# An antibody Fv against the ATP synthase epsilon chain

The target is the epsilon chain of ATP synthase from Clostridia, possibly just one domain of it. The site combines strands with several loops.

Target sequence: MTKVGVFVNSFNLKIVTLDGIEYEGDALSVVARTTSGDVCILKNHANYVAPIEVGKIKIKETDKEKVGACAGGFISVLNNNVRIVATTFEFSEDIDTDRANKAKIKAEKRLLEDKNSKMAEIKLKKALLRLEVSQKK

Starting Fv: VH: EVQLVESGGGLVQPGGSLRLSCAASGFTIKNYFIHWVRQAPGKGLEWIGEIQSYDGKANVHEKFKDRFTISVDKAKNSAYLQMNSLRAEDTAVYYCTRLDTGPLGGSFFEVWGQGTLVTVSS VL: DIQLTQSPSSLSASVGDRVTITCRASESIKIFDLNLLQWYQQKPGKAPKLLIYAASSLQSGVPSRFSGSGSGTDFTLTISSLQPEDFATYYCQQQYIGYTFGQGTKLEIK

A model of the two together, with the target as the first chain:
Amino acid sequence: MTKVGVFVNSFNLKIVTLDGIEYEGDALSVVARTTSGDVCILKNHANYVAPIEVGKIKIKETDKEKVGACAGGFISVLNNNVRIVATTFEFSEDIDTDRANKAKIKAEKRLLEDKNSKMAEIKLKKALLRLEVSQKK
Amino acid sequence: EVQLVESGGGLVQPGGSLRLSCAASGFTIKNYFIHWVRQAPGKGLEWIGEIQSYDGKANVHEKFKDRFTISVDKAKNSAYLQMNSLRAEDTAVYYCTRLDTGPLGGSFFEVWGQGTLVTVSS
Amino acid sequence: DIQLTQSPSSLSASVGDRVTITCRASESIKIFDLNLLQWYQQKPGKAPKLLIYAASSLQSGVPSRFSGSGSGTDFTLTISSLQPEDFATYYCQQQYIGYTFGQGTKLEIK
């Protein structure tokens, strides 16, 4: 239950993909993986635009934390509005673990056949992330 | 160089009103939250409220909400604290400060004005 | 509001001493790996000066004898070798919910 008048440290967060809006709400913080490391966005974060890598998106709301798997994209902060545009995005509870494991096995097979395949390496990274996130870790 | 300068303090009678100004130079105020913090003589720091300069949205602590209003004038690169129904316990040095962020997270008050003294006395 | 309680309220120490000041929050002020706790120094007649942000990150231009530690609810500011210019009052400040300051710790140098 939220106390009246104590939302001063939140910002509006929206996560979108080609399939539409995956998340919209007020957050205390969001963490995303950038090339410089994890960035932790708080209210009043300076204006900022960066590419985000395959990695977790962690969202802190007033009463709970949420975690999702992001297959890359961009994060922007503009005037205390935070937007993530992701290639794909899935919350931990929505991940199809069987499909993720099949994708892992397929990517591993391709890397055994061609150790220099960047496509297989990316697909393996995505599959491993989805498996990790499905366990809420 | 980045500066904040408070002005408008002085002596006022109980029940009176006073408007404090916070003039910014060396940066564009619209890109930042501006906060007001006060300090009664010999006492600690007390947060009053904030304003997001871009859209003028202010949040004032419940303690002051009925008497104090925060506003901004982007054209003058300034923020304001309007204080009404002043009481003896409002006697303090009033600071404005800018909220800044660290490289990978964390926020802090780095830029402060020198403060302006408000004395509420009959 | 989150209450911040500093200890001690005042202390006296000599140049060269190691000084420790604590700040305890009424509830955790940590989001993920980030502790939302700052330390400020204030000299008489001056505005506060930032020393430490995010519990342990030393602000640029602050002498390395200052350090911060702690997580969750319990935080510490340490001055490893006290200097005459360190005579001041020290405040912790949180920004997890709203913005609150500790009551301050006055450090007097003998």

Numbering is sequential along each chain. Structures and binding effects are all computed rather than measured, and may be mistaken.

Initially, the heavy chain meets target Lys43, Asn44, Asn79 and Asn80. The light chain covers target Val6, Asn9, Cys40, Leu42 and a strand surface around Val31 and Lys60. Each step mutates the best design so far, the reference.

## Step 1: heavy-chain Y32L and L99K, light-chain G98K

When these mutations are modeled, the complex is greatly destabilized. No reliable pose emerges. Heavy-chain Tyr32 and Leu99 had little target contact, while light-chain Gly98 hydrogen-bonded through its backbone to target Asn9. Lysine may crowd that spot, but its share is unknown.

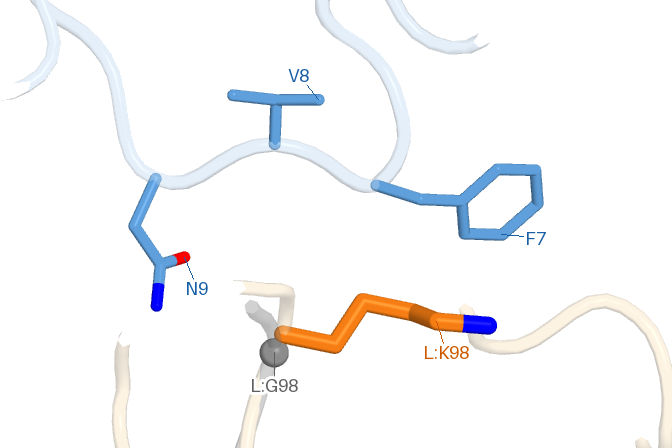
Light-chain G98K near target Phe7, Val8 and Asn9, with the old side chain gray, the new one orange and target residues blue. Here and below, any dashes link polar atoms that lie close in one sampled model; the discussion ignores those that don't recur across predictions.

## Step 2: heavy-chain N59W, light-chain F32T, L34M and G98S

It would seem that this set lowers predicted affinity. The pose becomes uncertain. Light-chain Phe32 lay against target Val31, Lys58, Ile59, Lys60 and Glu65, a surface threonine is probably too small to cover, though the other mutations may contribute.

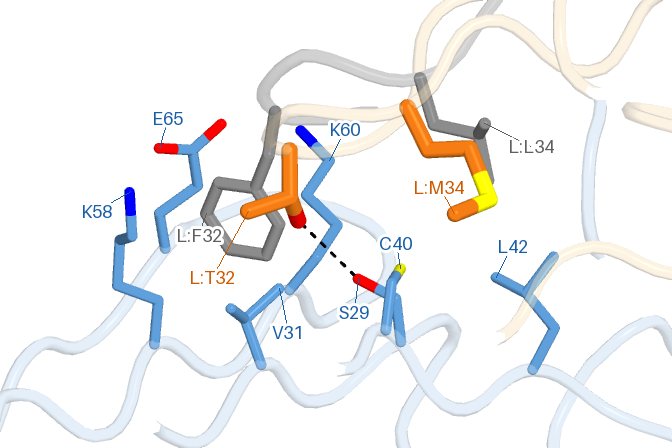
Light-chain F32T and L34M near target Val31, Cys40, Leu42 and Lys60.

## Step 3: heavy-chain Y54Q

The modeled complex bearing Y54Q is likely looser than the reference. The tyrosine rested on target Asn79, and with glutamine no dependable pose is found.

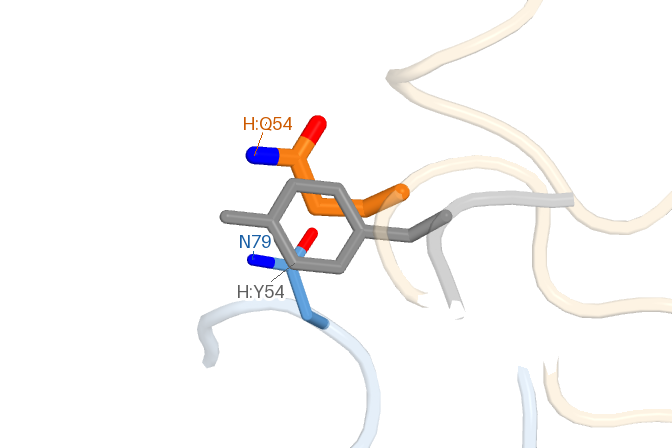
Heavy-chain Y54Q beside target Asn79.

## Step 4: light-chain I97Q

Following I97Q, the binder is expected to bind more tightly. Both side chains pack against target Val6, so that contact does not explain the gain. Glutamine's polar tip may be more comfortable if partly exposed to water. This becomes the reference.

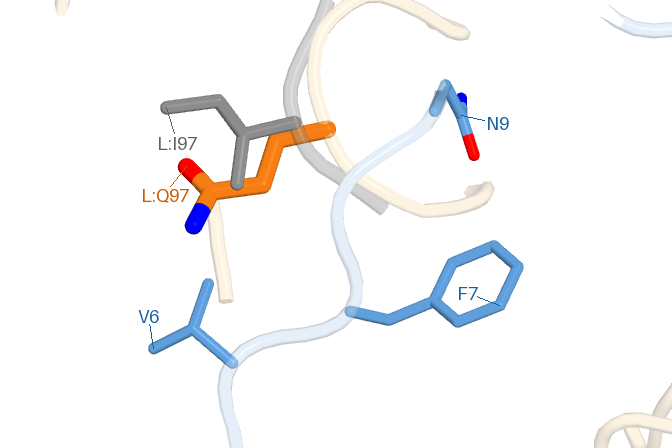
Light-chain I97Q near target Val6, Phe7 and Asn9.

## Step 5: heavy-chain Y54S

For the Y54S variant, predicted binding strength persists. Serine only grazes target Asn79, so the ring's packing appears dispensable here, and its loss alone cannot explain step 3. The reference keeps tyrosine.

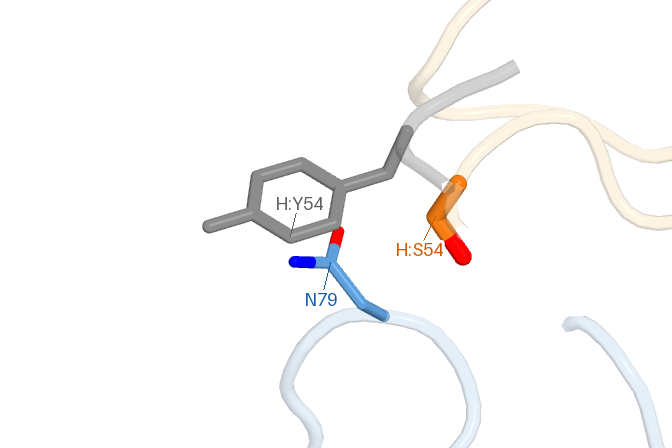
Heavy-chain Y54S beside target Asn79.

## Step 6: heavy-chain Y54Q, G105H and S107H

Modeling these together strongly destabilizes the complex. Heavy-chain Gly105 only brushed target Cys40, and Ser107 target Leu42 and Lys43. Without a credible pose, the histidines' contacts are unknown. Y54Q, already unfavorable alone, is a plausible contributor.

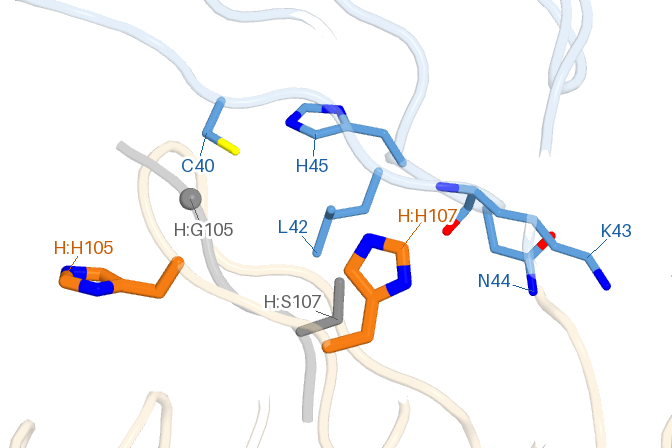
Heavy-chain S107H and G105H near target Cys40 and Leu42 through His45.

## Step 7: heavy-chain F33Y and N59M, light-chain G98D

These mutations appear to leave predicted affinity lower. Heavy-chain Tyr33 trades target Asn80 for His45. Light-chain Asp98 loses glycine's backbone hydrogen bonds to target Phe7 and Asn9, and heavy-chain Trp47 and position 59 move from Phe7 toward Val8. This target loop seems to sit differently, perhaps because glycine allowed a closer approach.

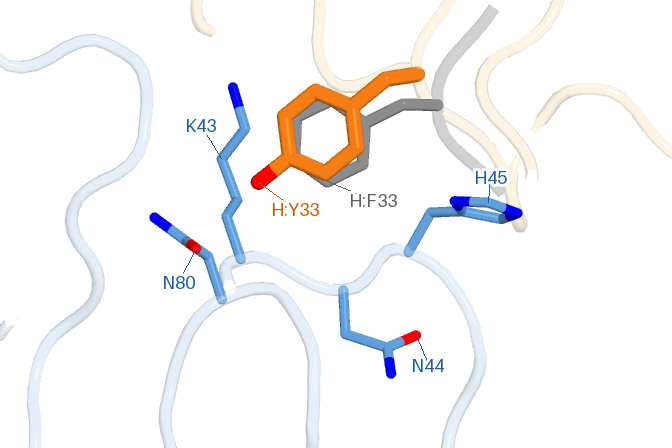
Heavy-chain F33Y near target Lys43, Asn44, His45 and Asn80.

## Step 8: heavy-chain Y54R

With Y54R, the computed complex is likely looser than the reference. Arginine still packs on target Asn79, while light-chain Tyr99 loses target Phe7. Long, flexible polar side chains may suit position 54 poorly, which would fit glutamine too, but the contacts offer no clear cause.

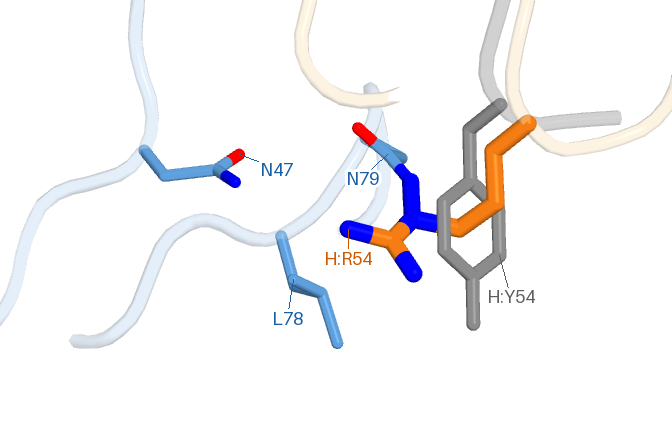
Heavy-chain Y54R near target Asn47, Leu78 and Asn79.

## Step 9: heavy-chain Y54N, light-chain I31L and Q97Y

After these mutations, the binder is predicted to hold the target far less tightly. No pose is trustworthy. Light-chain Ile31 packed against target Leu28, Ser29 and Lys60, and Gln97 against Val6. Tyrosine may be too bulky beside Val6, although no mutation is isolated.

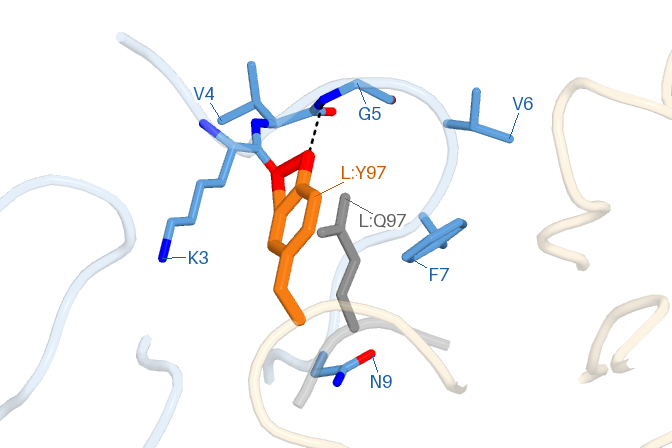
Light-chain Q97Y near target Lys3 through Phe7 and Asn9.

## Step 10: heavy-chain N59Q, G105H and S107H

For this variant, computed binding strength holds steady. In the heavy chain, Gln59 retains target Phe7 and His105 still only skims Cys40. His107 packs along target Leu42 to Asn44 and hydrogen-bonds to the Lys43 backbone, but heavy-chain Leu104 loses its backbone bond to Cys40. Gain and loss may cancel. The reference stands.

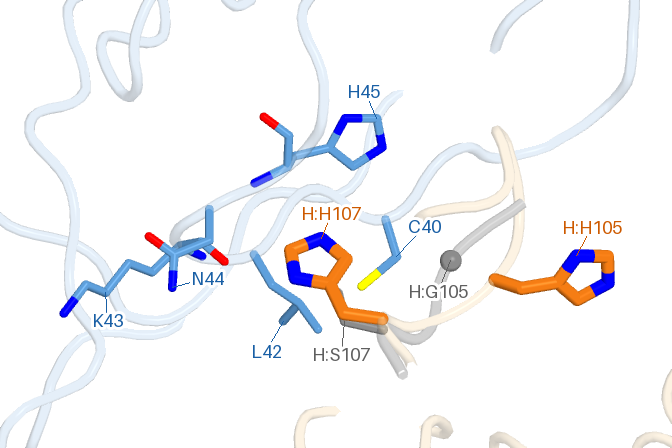
Heavy-chain S107H and G105H beside target Cys40 and Leu42 through His45.

## Step 11: heavy-chain K30L, E50W and S107Y, light-chain Q95Y

When this set is modeled, the complex is severely destabilized. Its pose cannot be established. Heavy-chain Glu50 formed a salt bridge with target Lys43, which tryptophan cannot replace. Losing that charge while adding three large rings is a plausible cause.

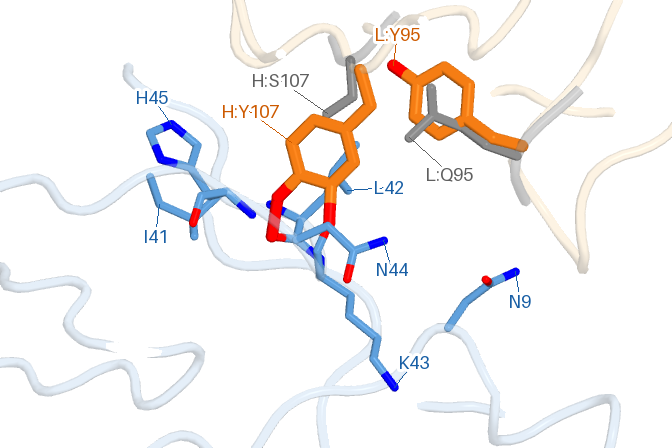
Heavy-chain S107Y and light-chain Q95Y near target Asn9 and Ile41 through His45.

## Step 12: heavy-chain Q52S and S107H, light-chain L34M

It would seem that this trio raises predicted affinity. Heavy-chain His107 hydrogen-bonds to the backbone of target Lys43 and His45, which serine did not. Heavy-chain Ser52 bonds to target Asn79 itself, where glutamine bonded to its backbone. Heavy-chain Asp55 also gains Asn79, and Glu50 gains Asn44. Light-chain Met34 keeps target Cys40 but loses Leu42. The richer polar network may explain the gain, and all three mutations enter the reference.

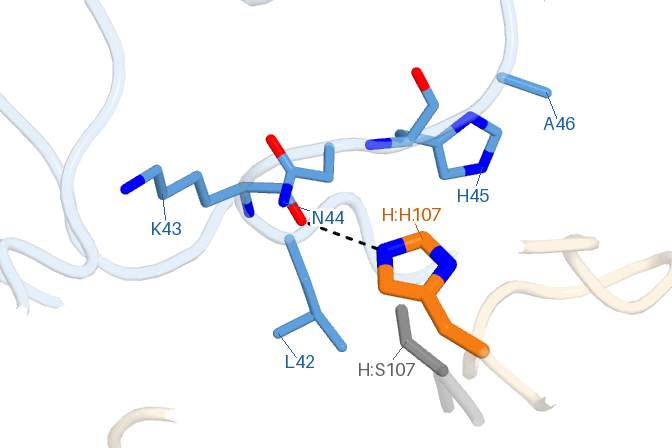
Heavy-chain S107H beside target Leu42 through Ala46.

## Step 13: heavy-chain F33H

The modeled complex bearing F33H is likely no different in strength from the reference. Histidine adds a hydrogen bond to target Asn44, but heavy-chain Ser52 and Asp55 lose theirs to Asn79, perhaps offsetting it. Phenylalanine stays.

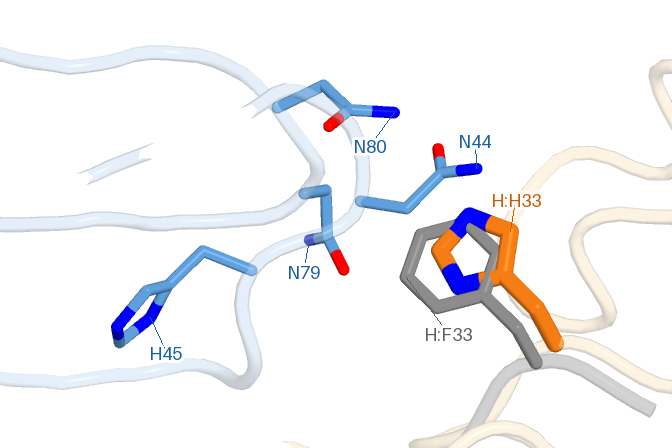
Heavy-chain F33H near target Asn44, His45, Asn79 and Asn80.

## Step 14: heavy-chain H35Y, N59Q, L104G and G105H

Following these mutations, tighter binding is predicted. Heavy-chain Tyr35 reaches target Asn44 with a new hydrogen bond, and Gln59 bonds to Lys43 while packing on Phe7. Gly104 gives up leucine's contacts, including the Cys40 backbone bond. His105 now lies against target Val39, His45 and Tyr48 and bonds to His45. Glycine may give the loop freedom to seat this histidine, though credit cannot be divided. All four join the reference.

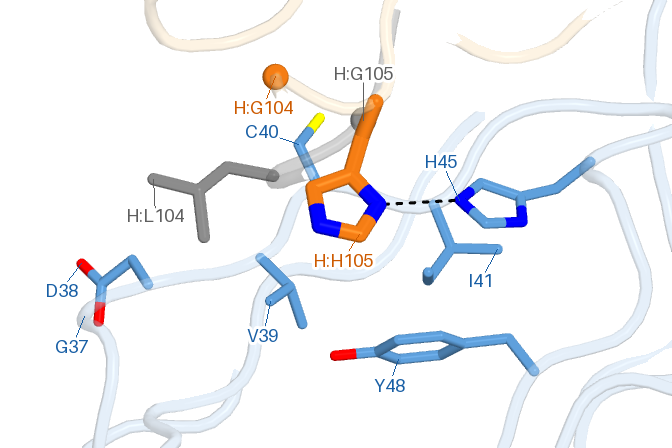
Heavy-chain G105H and L104G near target Val39, Cys40, His45 and Tyr48.

## Step 15: heavy-chain S52N and Q59N, light-chain M34L

For this variant, predicted binding strength shrinks. Heavy-chain Asn52 and Asp55 make no hydrogen bonds to target Asn79, the shorter Asn59 no longer bonds to Lys43, and light-chain Leu34 keeps Leu42 but loses Cys40. Side-chain length appears to matter.

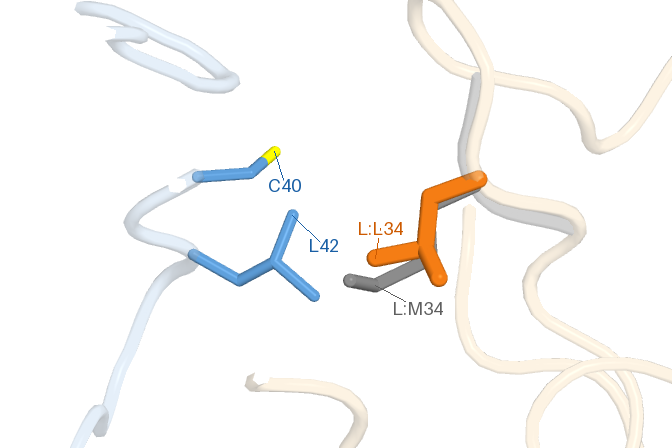
Light-chain M34L beside target Cys40 and Leu42.

## Step 16: heavy-chain Y54K, L99V and H107R, light-chain I31V

Modeled together, these mutations destabilize the complex badly. No convincing pose remains. Heavy-chain His107 had fitted against target Leu42, Lys43 and His45, and arginine could bring unwelcome positive charge near Lys43. The valines may also weaken packing on target Asn44, Leu28 and Lys60.

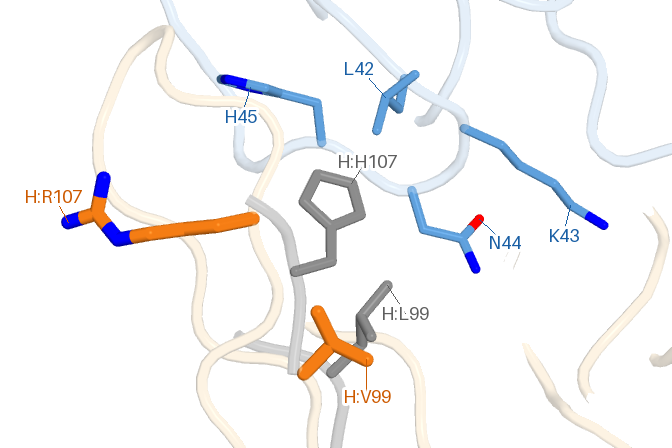
Heavy-chain H107R and L99V near target Leu42 through His45.

## What the target wants

The best design comes from step 14 and is predicted to bind far better than the start. It carries heavy-chain H35Y, Q52S, N59Q, L104G, G105H and S107H, with light-chain L34M and I97Q.

Final Fv: VH: EVQLVESGGGLVQPGGSLRLSCAASGFTIKNYFIYWVRQAPGKGLEWIGEISSYDGKAQVHEKFKDRFTISVDKAKNSAYLQMNSLRAEDTAVYYCTRLDTGPGHGHFFEVWGQGTLVTVSS VL: DIQLTQSPSSLSASVGDRVTITCRASESIKIFDMNLLQWYQQKPGKAPKLLIYAASSLQSGVPSRFSGSGSGTDFTLTISSLQPEDFATYYCQQQYQGYTFGQGTKLEIK

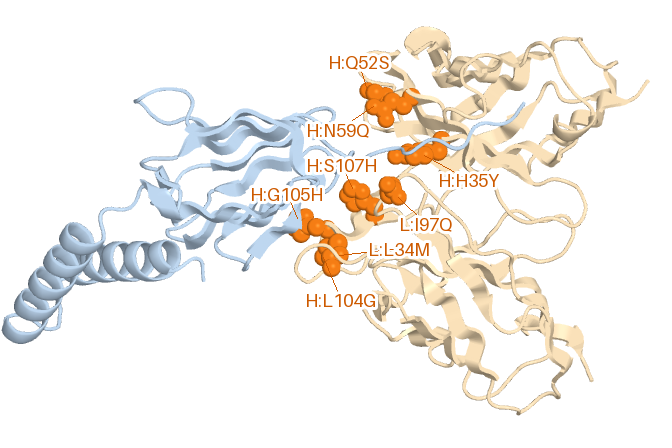
The final complex, with the target pale blue, the binder pale orange and side chains that differ from the start as orange spheres.

The predictions favor heavy-chain hydrogen-bonding partners around target Lys43 to His45: acidic Glu50, Tyr35, Gln59, and histidines at 105 and 107, with glycine at 104. At target Asn79, they favor small heavy-chain Ser52 alongside Asp55.

In the light chain, they favor aromatic Phe32 on the strand surface, hydrophobic Met34 and Leu36 around target Cys40 and Leu42, Gln97 beside Val6, and Gly98 against Phe7 and Asn9.

They disfavor glutamine or arginine at heavy-chain 54. Replacing heavy-chain Glu50 or light-chain Phe32 or Gly98 also looks risky, though those mutations, like most of the favorable ones, appear only in combinations.